Scientist: The target is the 3-oxoacyl-[acyl-carrier-protein] reductase MabA from Actinomycetota, and the binder is a nanobody, numbered sequentially along its chain.

Target: MSARLENKAFIVTGGSSGIGFAVARRLTAEGAAVVIGSRRKDVGEAAAESLRTAGGTAIFVPADVTIEDDAARLVTAAVAEFGRLDGAFNNAGGVNASGPISTVDADTWNAELTQNVTSVFHCLKYQIPAVLETGGAIVNNASNMGVVALPEAAPYVAAKHAVVGLTRSVALEVADRGVRVNAITTGGVDTPLARGSMATTPEALAYIESLHPVKRIAQPDEIAPFVAFLLSDEASFITGAALAIDGGFTTR

Starting design: QVQLVESGGGLVQAGGSLRLSCAASGSIFSIASKGWYRQAPGKERELVAAILYDGRTNYADSVKGRFTISRDNAKNTVYLQMNSLKPEDTAVYYCNFIVLPGFSGEDEVRMYWGKGTPVTVSS

Predicted starting complex, target first:
């Protein structure tokens, strides 16, 4: 409907499902061109095709952003296909380790950092030079676990706090050159990740819902408009922020 | 299981008309976006027309004003009315249904394809 993002190009990592797909869909609906970066080719091609069927401009690039060259290739593809990169939503991630801190293997700890921190570092490393050419914006998905915590989630919580730290430091580096970098700190969102980790049973879901003053988790389409706003020129004075969209979760 | 069955193709002279039909089995018709694609010899498959689950339509520029997509929810059928046909419209036409995440418990986009119906437009 809106043309707010007309003639802009964005990368969305983890863009074939969950919050990432909802953001990719919203960006194309606002006139942007989108590169969907994720691992599974058939799922990613179907996601991009659904956006094109709705009249949007999108491509899929198979990418695992834990691999540095794959993050570089997403930027190359955006520039080759669309002639520019105006920003990104760095959303790829996962949950690898849970349980009491004494039971966490070093390998699963390292996998958590690789999947959730190193992947964002790889993306920022190659996105920033390209986005400096346009004066655009980047949003990192840090989760509310980037600013608060739950027991038995220490590797994930540590990783998401690190994403907030990366966001702040990179934002300061580029602010005077017209590039903005922000993190969102989401509450629970109804996604495959959530259903496979923290909401695996009706009882687990009810508990997670109870932690939000609104007494429910969000749908991905409730997150996407906020990410689109942050990537737009309307958010011109917002940078270096960790922005809650969490149904009141972190206000108490 | 979902099956899509196209019909209505055939041979027609330039300037003529055809109406393609795609009947869907299964329960996904009301929640799917429906589309028609075509593939000419030696070319890639391309979107021709779509009617989204919410009723919005999208057409390729090459067919705007000549083709009309429509649906009959009671018959689980989507149609492509093709008027003012040109030799360049010669292709195999495929029916496609797309279900977005969140409908019917789907976590990912699901696509379903028909087998195709040939259309030949003679000059």
């Amino acid at each position: 409907m809106s043309a707010r993002l007309e003639n802009k190009a964005f990368i969305v990592t983890g863009g074939s499902s969950g919050i990432g797909f909802a953001v990719a869909r919203r960006l194309t609906a606002e006139g942007a061109a989108v590169v969907i970066g994720s691992r599974r080719k058939d799922v990613g091609e179907a996601a991009a095709e659904s956006l094109r069927t709705a009249g949007g401009t999108a491509i899929f690039v198979p990418a695992d952003v834990t691999i540095e060259d794959d993050a570089a290739r997403l930027v190359t593809a955006a520039v080759a296909e669309f002639g520019r990169l105006d920003g990104a939503f760095n959303n790829a991630g996962g949950v690898n380790a849970s349980g009491p801190i004494s039971t966490v293997d070093a390998d699963t700890w390292n996998a958590e950092l690789t999947q959730n921190v190193t992947s964002v570092f790889h993306c920022l490393k190659y996105q920033i030079p390209a986005v400096l050419e346009t004066g655009g914006a980047i949003v990192n998905n840090a989760s509310n676990m980037g600013v608060v915590a739950l027991p038995e989630a220490a590797p994930y919580v540590a990783a998401k706090h690190a994403v907030v730290g990366l966001t702040r430091s990179v934002a300061l580096e580029v602010a005077d050159r017209g590039v903005r970098v922000n993190a969102i700190t989401t509450g629970g969102v109804d996604t495959p990740l959530a259903r496979g980790s923290m909401a695996t049973t009706p009882e687990a879901l009810a508990y997670i819902e109870s932690l939000h003053p609104v007494k429910r988790i969000a749908q991905p389409d409730e997150i996407a408009p906020f990410v689109a706003f942050l990537l737009s020129d309307e958010a011109s004075f917002i940078t270096g922020a960790a922005l809650a969209i969490d149904g009141g979760f972190t206000t108490r | 299981q979902v099956q899509l069955v196209e019909s209505g193709g055939g041979l027609v002279q330039a300037g003529g008309s055809l109406r393609l039909s795609c009947a869907a089995s299964g329960s996904i018709f009301s929640i799917a976006s429906k589309g028609w694609y075509r593939q000419a010899p030696g070319k890639e498959r391309e979107l021709v027309a779509a009617i989204l689950y919410d009723g919005r339509t999208n057409y390729a520029d090459s067919v705007k004003g000549r083709f009309t997509i429509s649906r009959d929810n009671a018959k689980n059928t989507v149609y492509l009315q093709m008027n003012s046909l040109k030799p360049e419209d010669t292709a195999v036409y495929y029916c496609n249904f797309i279900v977005l995440p969140g409908f019917s418990g789907e976590d990912e986009v699901r696509m379903y394809w028909g087998k195709g119906t040939p259309v030949t437009v003679s000059s």

How does it sit?

Colleague: All structures and outcomes here are computed, with no binding measured. The nanobody lies along a target helix. Its framework Y37 hydrogen-bonds to target E49 and T53, while framework L47 and CDR2's L52 and N58 gather around T53. CDR3 covers that helix and target F21, and reaches target R40 and R195.

Scientist: The first trial makes the binder mutations Y53->F and D107->S. True or false: they favor predicted binding.

Colleague: False; they disfavor it, and no reliable pose emerges. CDR2's Y53, which only grazes target R25, loses its hydroxyl. CDR3's D107 packs on target P192 and forms a salt bridge with R195, which neutral serine cannot do. Either change could be responsible.

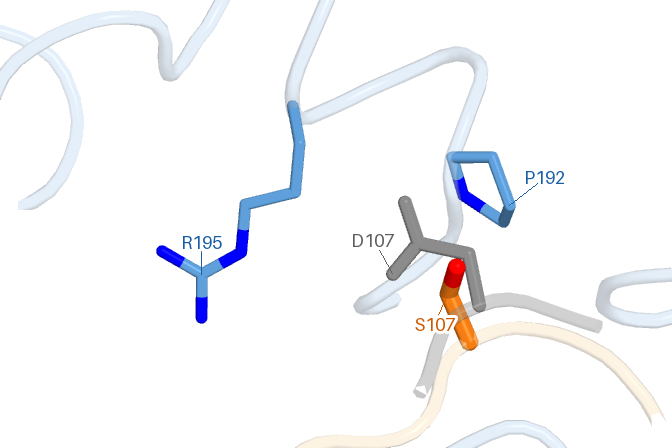
Binder D107->S beside target P192 and R195, with the old side chain gray, the new one orange and target residues blue. Here and below, any dashes link polar atoms that lie close in one sampled model; the description keeps to bonds found in a majority of the models.

Scientist: Up, down or flat: predicted binding after Y53->Q and V109->W?

Colleague: Down, with the placement uncertain. CDR3's V109 nestles among target F21, A46, A47 and S50. Tryptophan may be too large there, though losing the ring at binder position 53 could also matter.

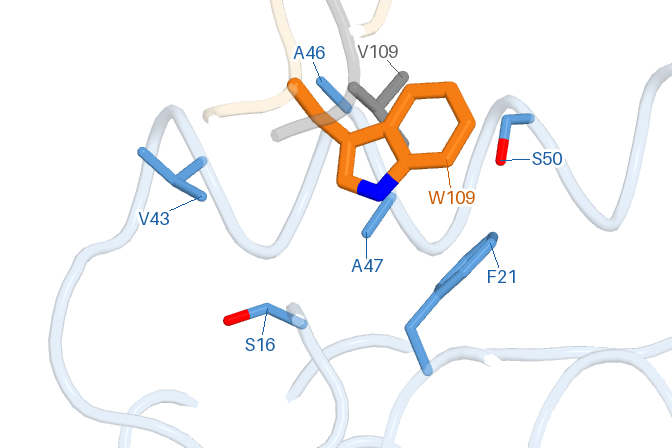
V109->W among target F21, A46, A47 and S50.

Scientist: Is L52->V with I98->Y a predicted improvement?

Colleague: No, a large step backward, without a dependable pose. Binder L52 rests on target T53 and A54, and CDR3's I98 on S50 and T53. Shortening one while enlarging the other plausibly spoils a close fit against the helix.

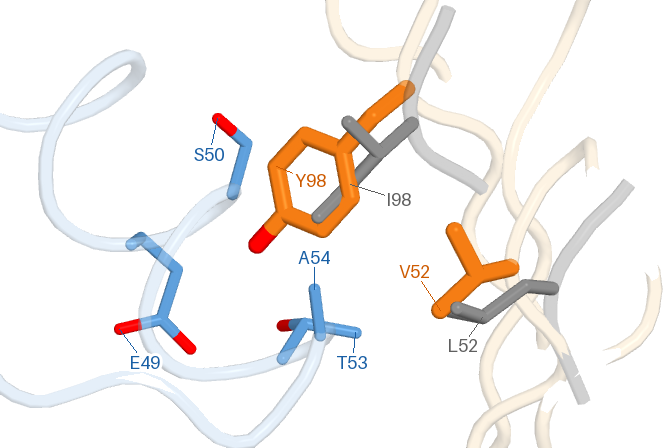
L52->V and I98->Y near target S50, T53 and A54.

Scientist: True or false: I98->F with V109->I favors predicted binding.

Colleague: False; it strongly disfavors it, and the nanobody finds no clear position. Both side chains stay hydrophobic but grow, and the helix face around target S50 may lack room.

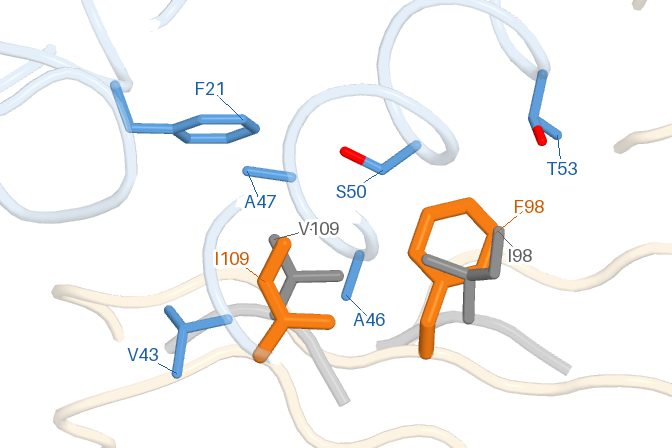
I98->F and V109->I facing target F21, A46, S50 and T53.

Scientist: Which way does predicted binding go with L100->E and D107->T?

Colleague: Up, making this the incumbent, our best design so far. In CDR3, E100 keeps leucine's packing on target F21 and adds a salt bridge to R25 and a hydrogen bond to S50. T107 still touches target P192 but gives up the R195 bridge. I infer that the new polar contacts outweigh that loss.

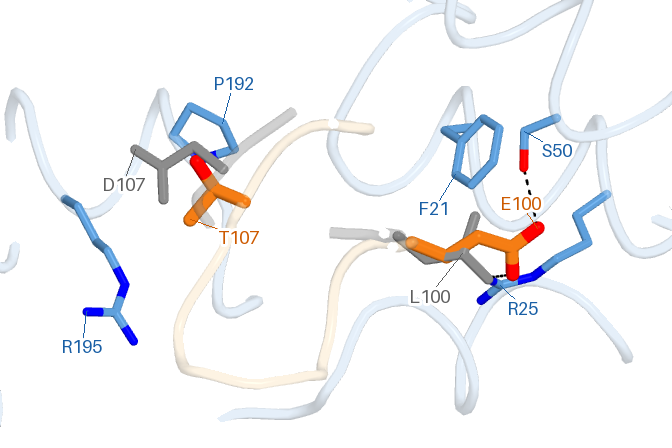
L100->E and D107->T with target F21, R25, S50, P192 and R195.

Scientist: Does S33->D with E108->Y improve on that incumbent in the predictions?

Colleague: No, it falls far behind, and its pose is unresolved. CDR1's S33 has no steady target contact and becomes charged. CDR3's E108 touches target V43 and pairs with R40, a salt bridge tyrosine cannot make. This trial cannot separate the two effects.

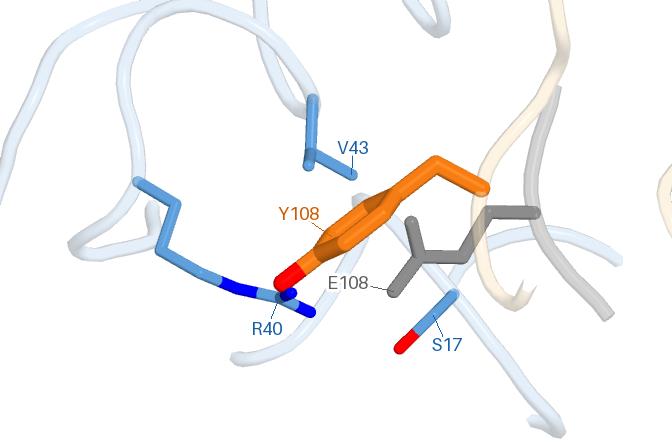
E108->Y laid onto the earlier pose, near target S17, R40 and V43.

Scientist: True or false: I98->L with V109->I helps predicted binding.

Colleague: False; it hurts badly, leaving no trustworthy pose. In the incumbent, I98 lies against target E49, S50 and T53. Leucine only shifts a branch, and isoleucine at 109 adds one carbon beside target F21, so exact shape seems to matter in at least one spot.

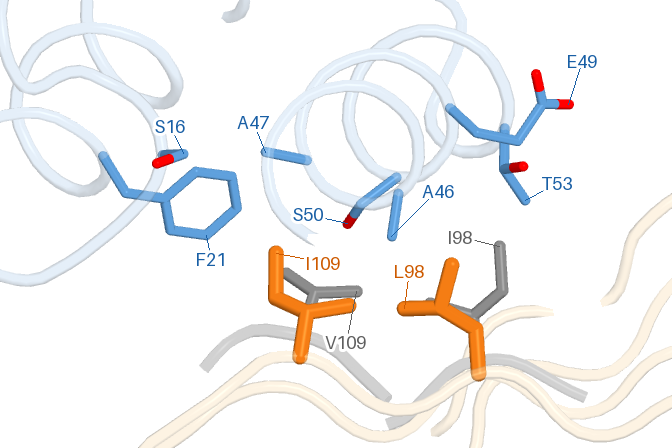
I98->L and V109->I near target F21, E49, S50 and T53.

Scientist: G102->Q with E108->Y: is predicted binding up, down or flat?

Colleague: Up, and both mutations carry forward. Y108 trades the bridge to target R40 for packing on the loop residues S16 and S17, while keeping V43. CDR3's Q102 brushes target F21, R25 and D221, where glycine made no steady contact. Tyrosine is evidently tolerated here, which casts suspicion on S33->D in the earlier pairing.

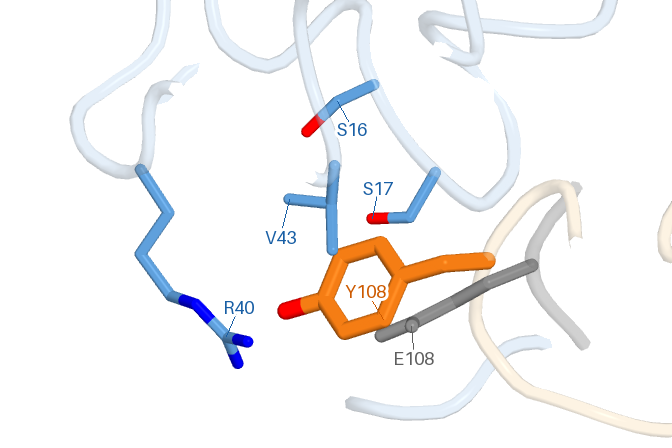
E108->Y beside target S16, S17, R40 and V43.

Scientist: Are Y53->E and Q102->N a predicted improvement?

Colleague: No, a major setback. N102 gains a hydrogen bond to target R25, but binder Y108 loses S16. Position 53 makes no steady contact before or after. These small shifts don't explain so large a drop.

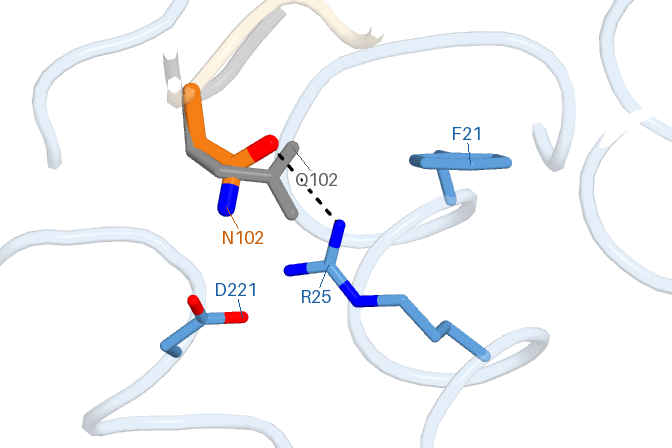
Q102->N near target F21, R25 and D221.

Scientist: True or false: E100->L with Y108->T strengthens predicted binding.

Colleague: False; it weakens it greatly. L100 packs on target F21 and R25 but cannot make the salt bridge or the hydrogen bond to S50. The smaller T108 keeps only target V43. Both losses probably contribute.

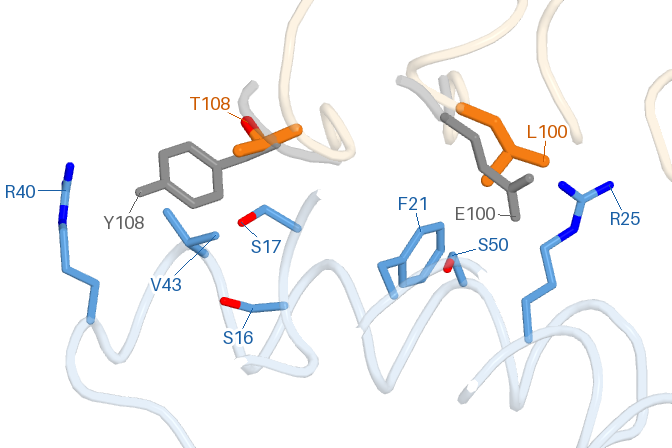
E100->L and Y108->T with target S16, S17, F21, R25, V43 and S50.

Scientist: Where does predicted binding move after Q102->E and Y108->V?

Colleague: Sharply down. E102 forms a salt bridge with target R25 but sits near the like-charged D221. V108 retains only target V43, and binder P101 leaves F21. Repulsion and lost packing may outweigh the new bridge.

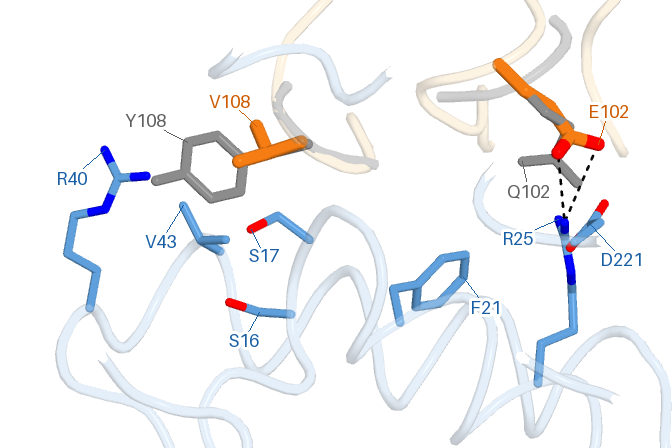
Q102->E and Y108->V with target S17, R25, V43 and D221.

Scientist: Is L52->F with I98->V predicted to beat the incumbent?

Colleague: No, it does far worse, with no convincing placement. A ring may crowd target T53 and A54, while valine may underfill the space over E49, S50 and T53.

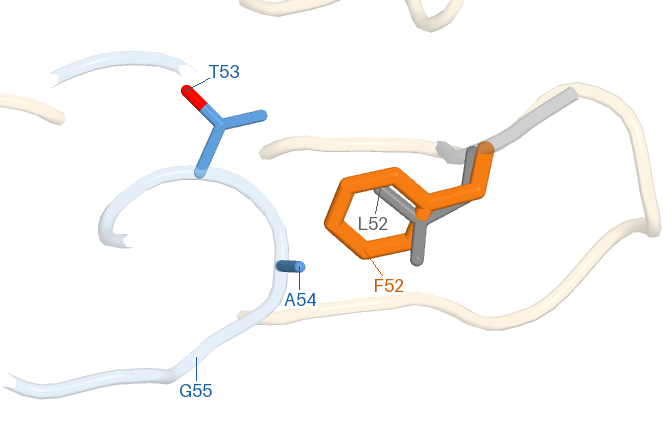
L52->F laid onto the earlier pose, by target T53, A54 and G55.

Scientist: True or false: N58->K with E100->Y favors predicted binding.

Colleague: False; it heavily disfavors it, and the pose is in doubt. Binder N58 hydrogen-bonds to the backbone of target T53, a geometry that long lysine may miss. Tyrosine at 100 adds bulk and removes the charge that pairs with target R25.

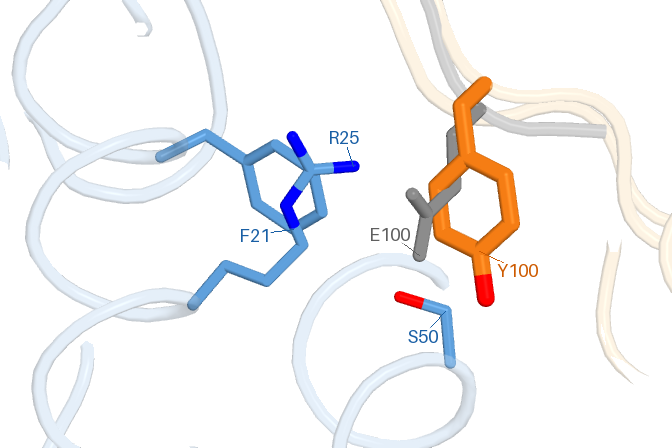
E100->Y near target F21, R25 and S50.

Scientist: Up, down or flat for predicted binding with F103->L and T107->D?

Colleague: Up, giving a new incumbent. D107 restores the salt bridge to target R195 and keeps P192. Binder Q102 now packs on R25, though Y108 loses S16. CDR3 position 103 has no steady contact either way, so the bridge is the likelier cause, but an effect on loop shape remains possible.

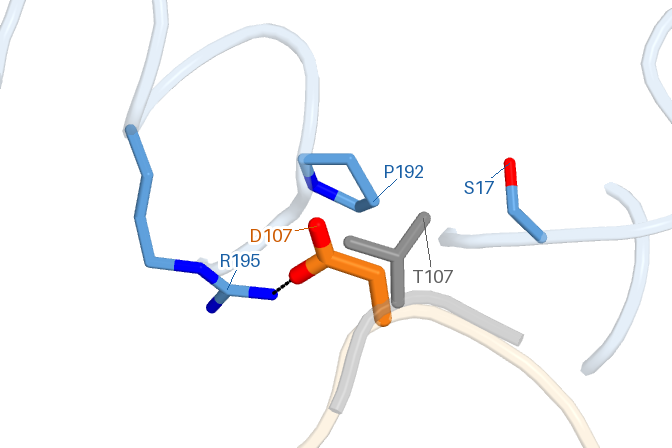
T107->D beside target P192 and R195.

Scientist: Is N58->T with D107->Q a predicted improvement?

Colleague: No, a step backward, so the incumbent stays. T58 only skims target T53, losing the backbone hydrogen bond. Neutral Q107 keeps target P192 but loses the R195 bridge.

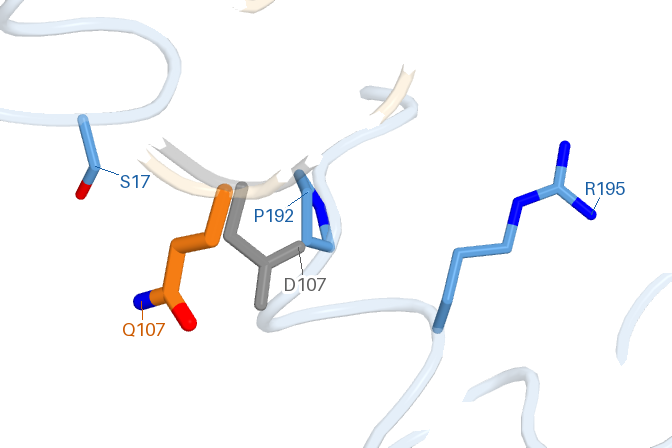
D107->Q beside target P192 and R195.

Scientist: Which design is best overall?

Colleague: The one carrying L100->E, G102->Q, F103->L and E108->Y, with D107 back as it began. Its interface is confidently modelled, and its predicted binding is far better than the start's.

Final design: QVQLVESGGGLVQAGGSLRLSCAASGSIFSIASKGWYRQAPGKERELVAAILYDGRTNYADSVKGRFTISRDNAKNTVYLQMNSLKPEDTAVYYCNFIVEPQLSGEDYVRMYWGKGTPVTVSS

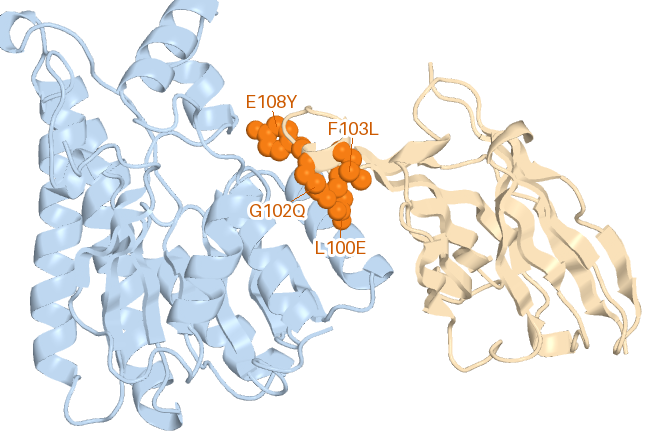
The final complex, target pale blue and binder pale orange, with side chains that differ from the start as orange spheres.

Scientist: So what does this target want from a binder?

Colleague: The predictions favor snug aliphatic side chains against the helix from target A46 to A54: binder L52, I98, V109 and M111, with P101 on target F21. Binder Y37 and N58 secure that helix with hydrogen bonds.

Around this core they favor acids at binder 100 and 107, facing target R25 and R195. They also favor neutral glutamine at 102, which ends up hydrogen-bonded to R25, and tyrosine at 108, spanning target S17 and V43.

They disfavor reshaping binder 52, 98 or 109, replacing N58, Y53 or E100, shrinking Y108, and adding an acid at 33 or near target D221. Because the mutations come in pairs, each single-position preference remains an inference.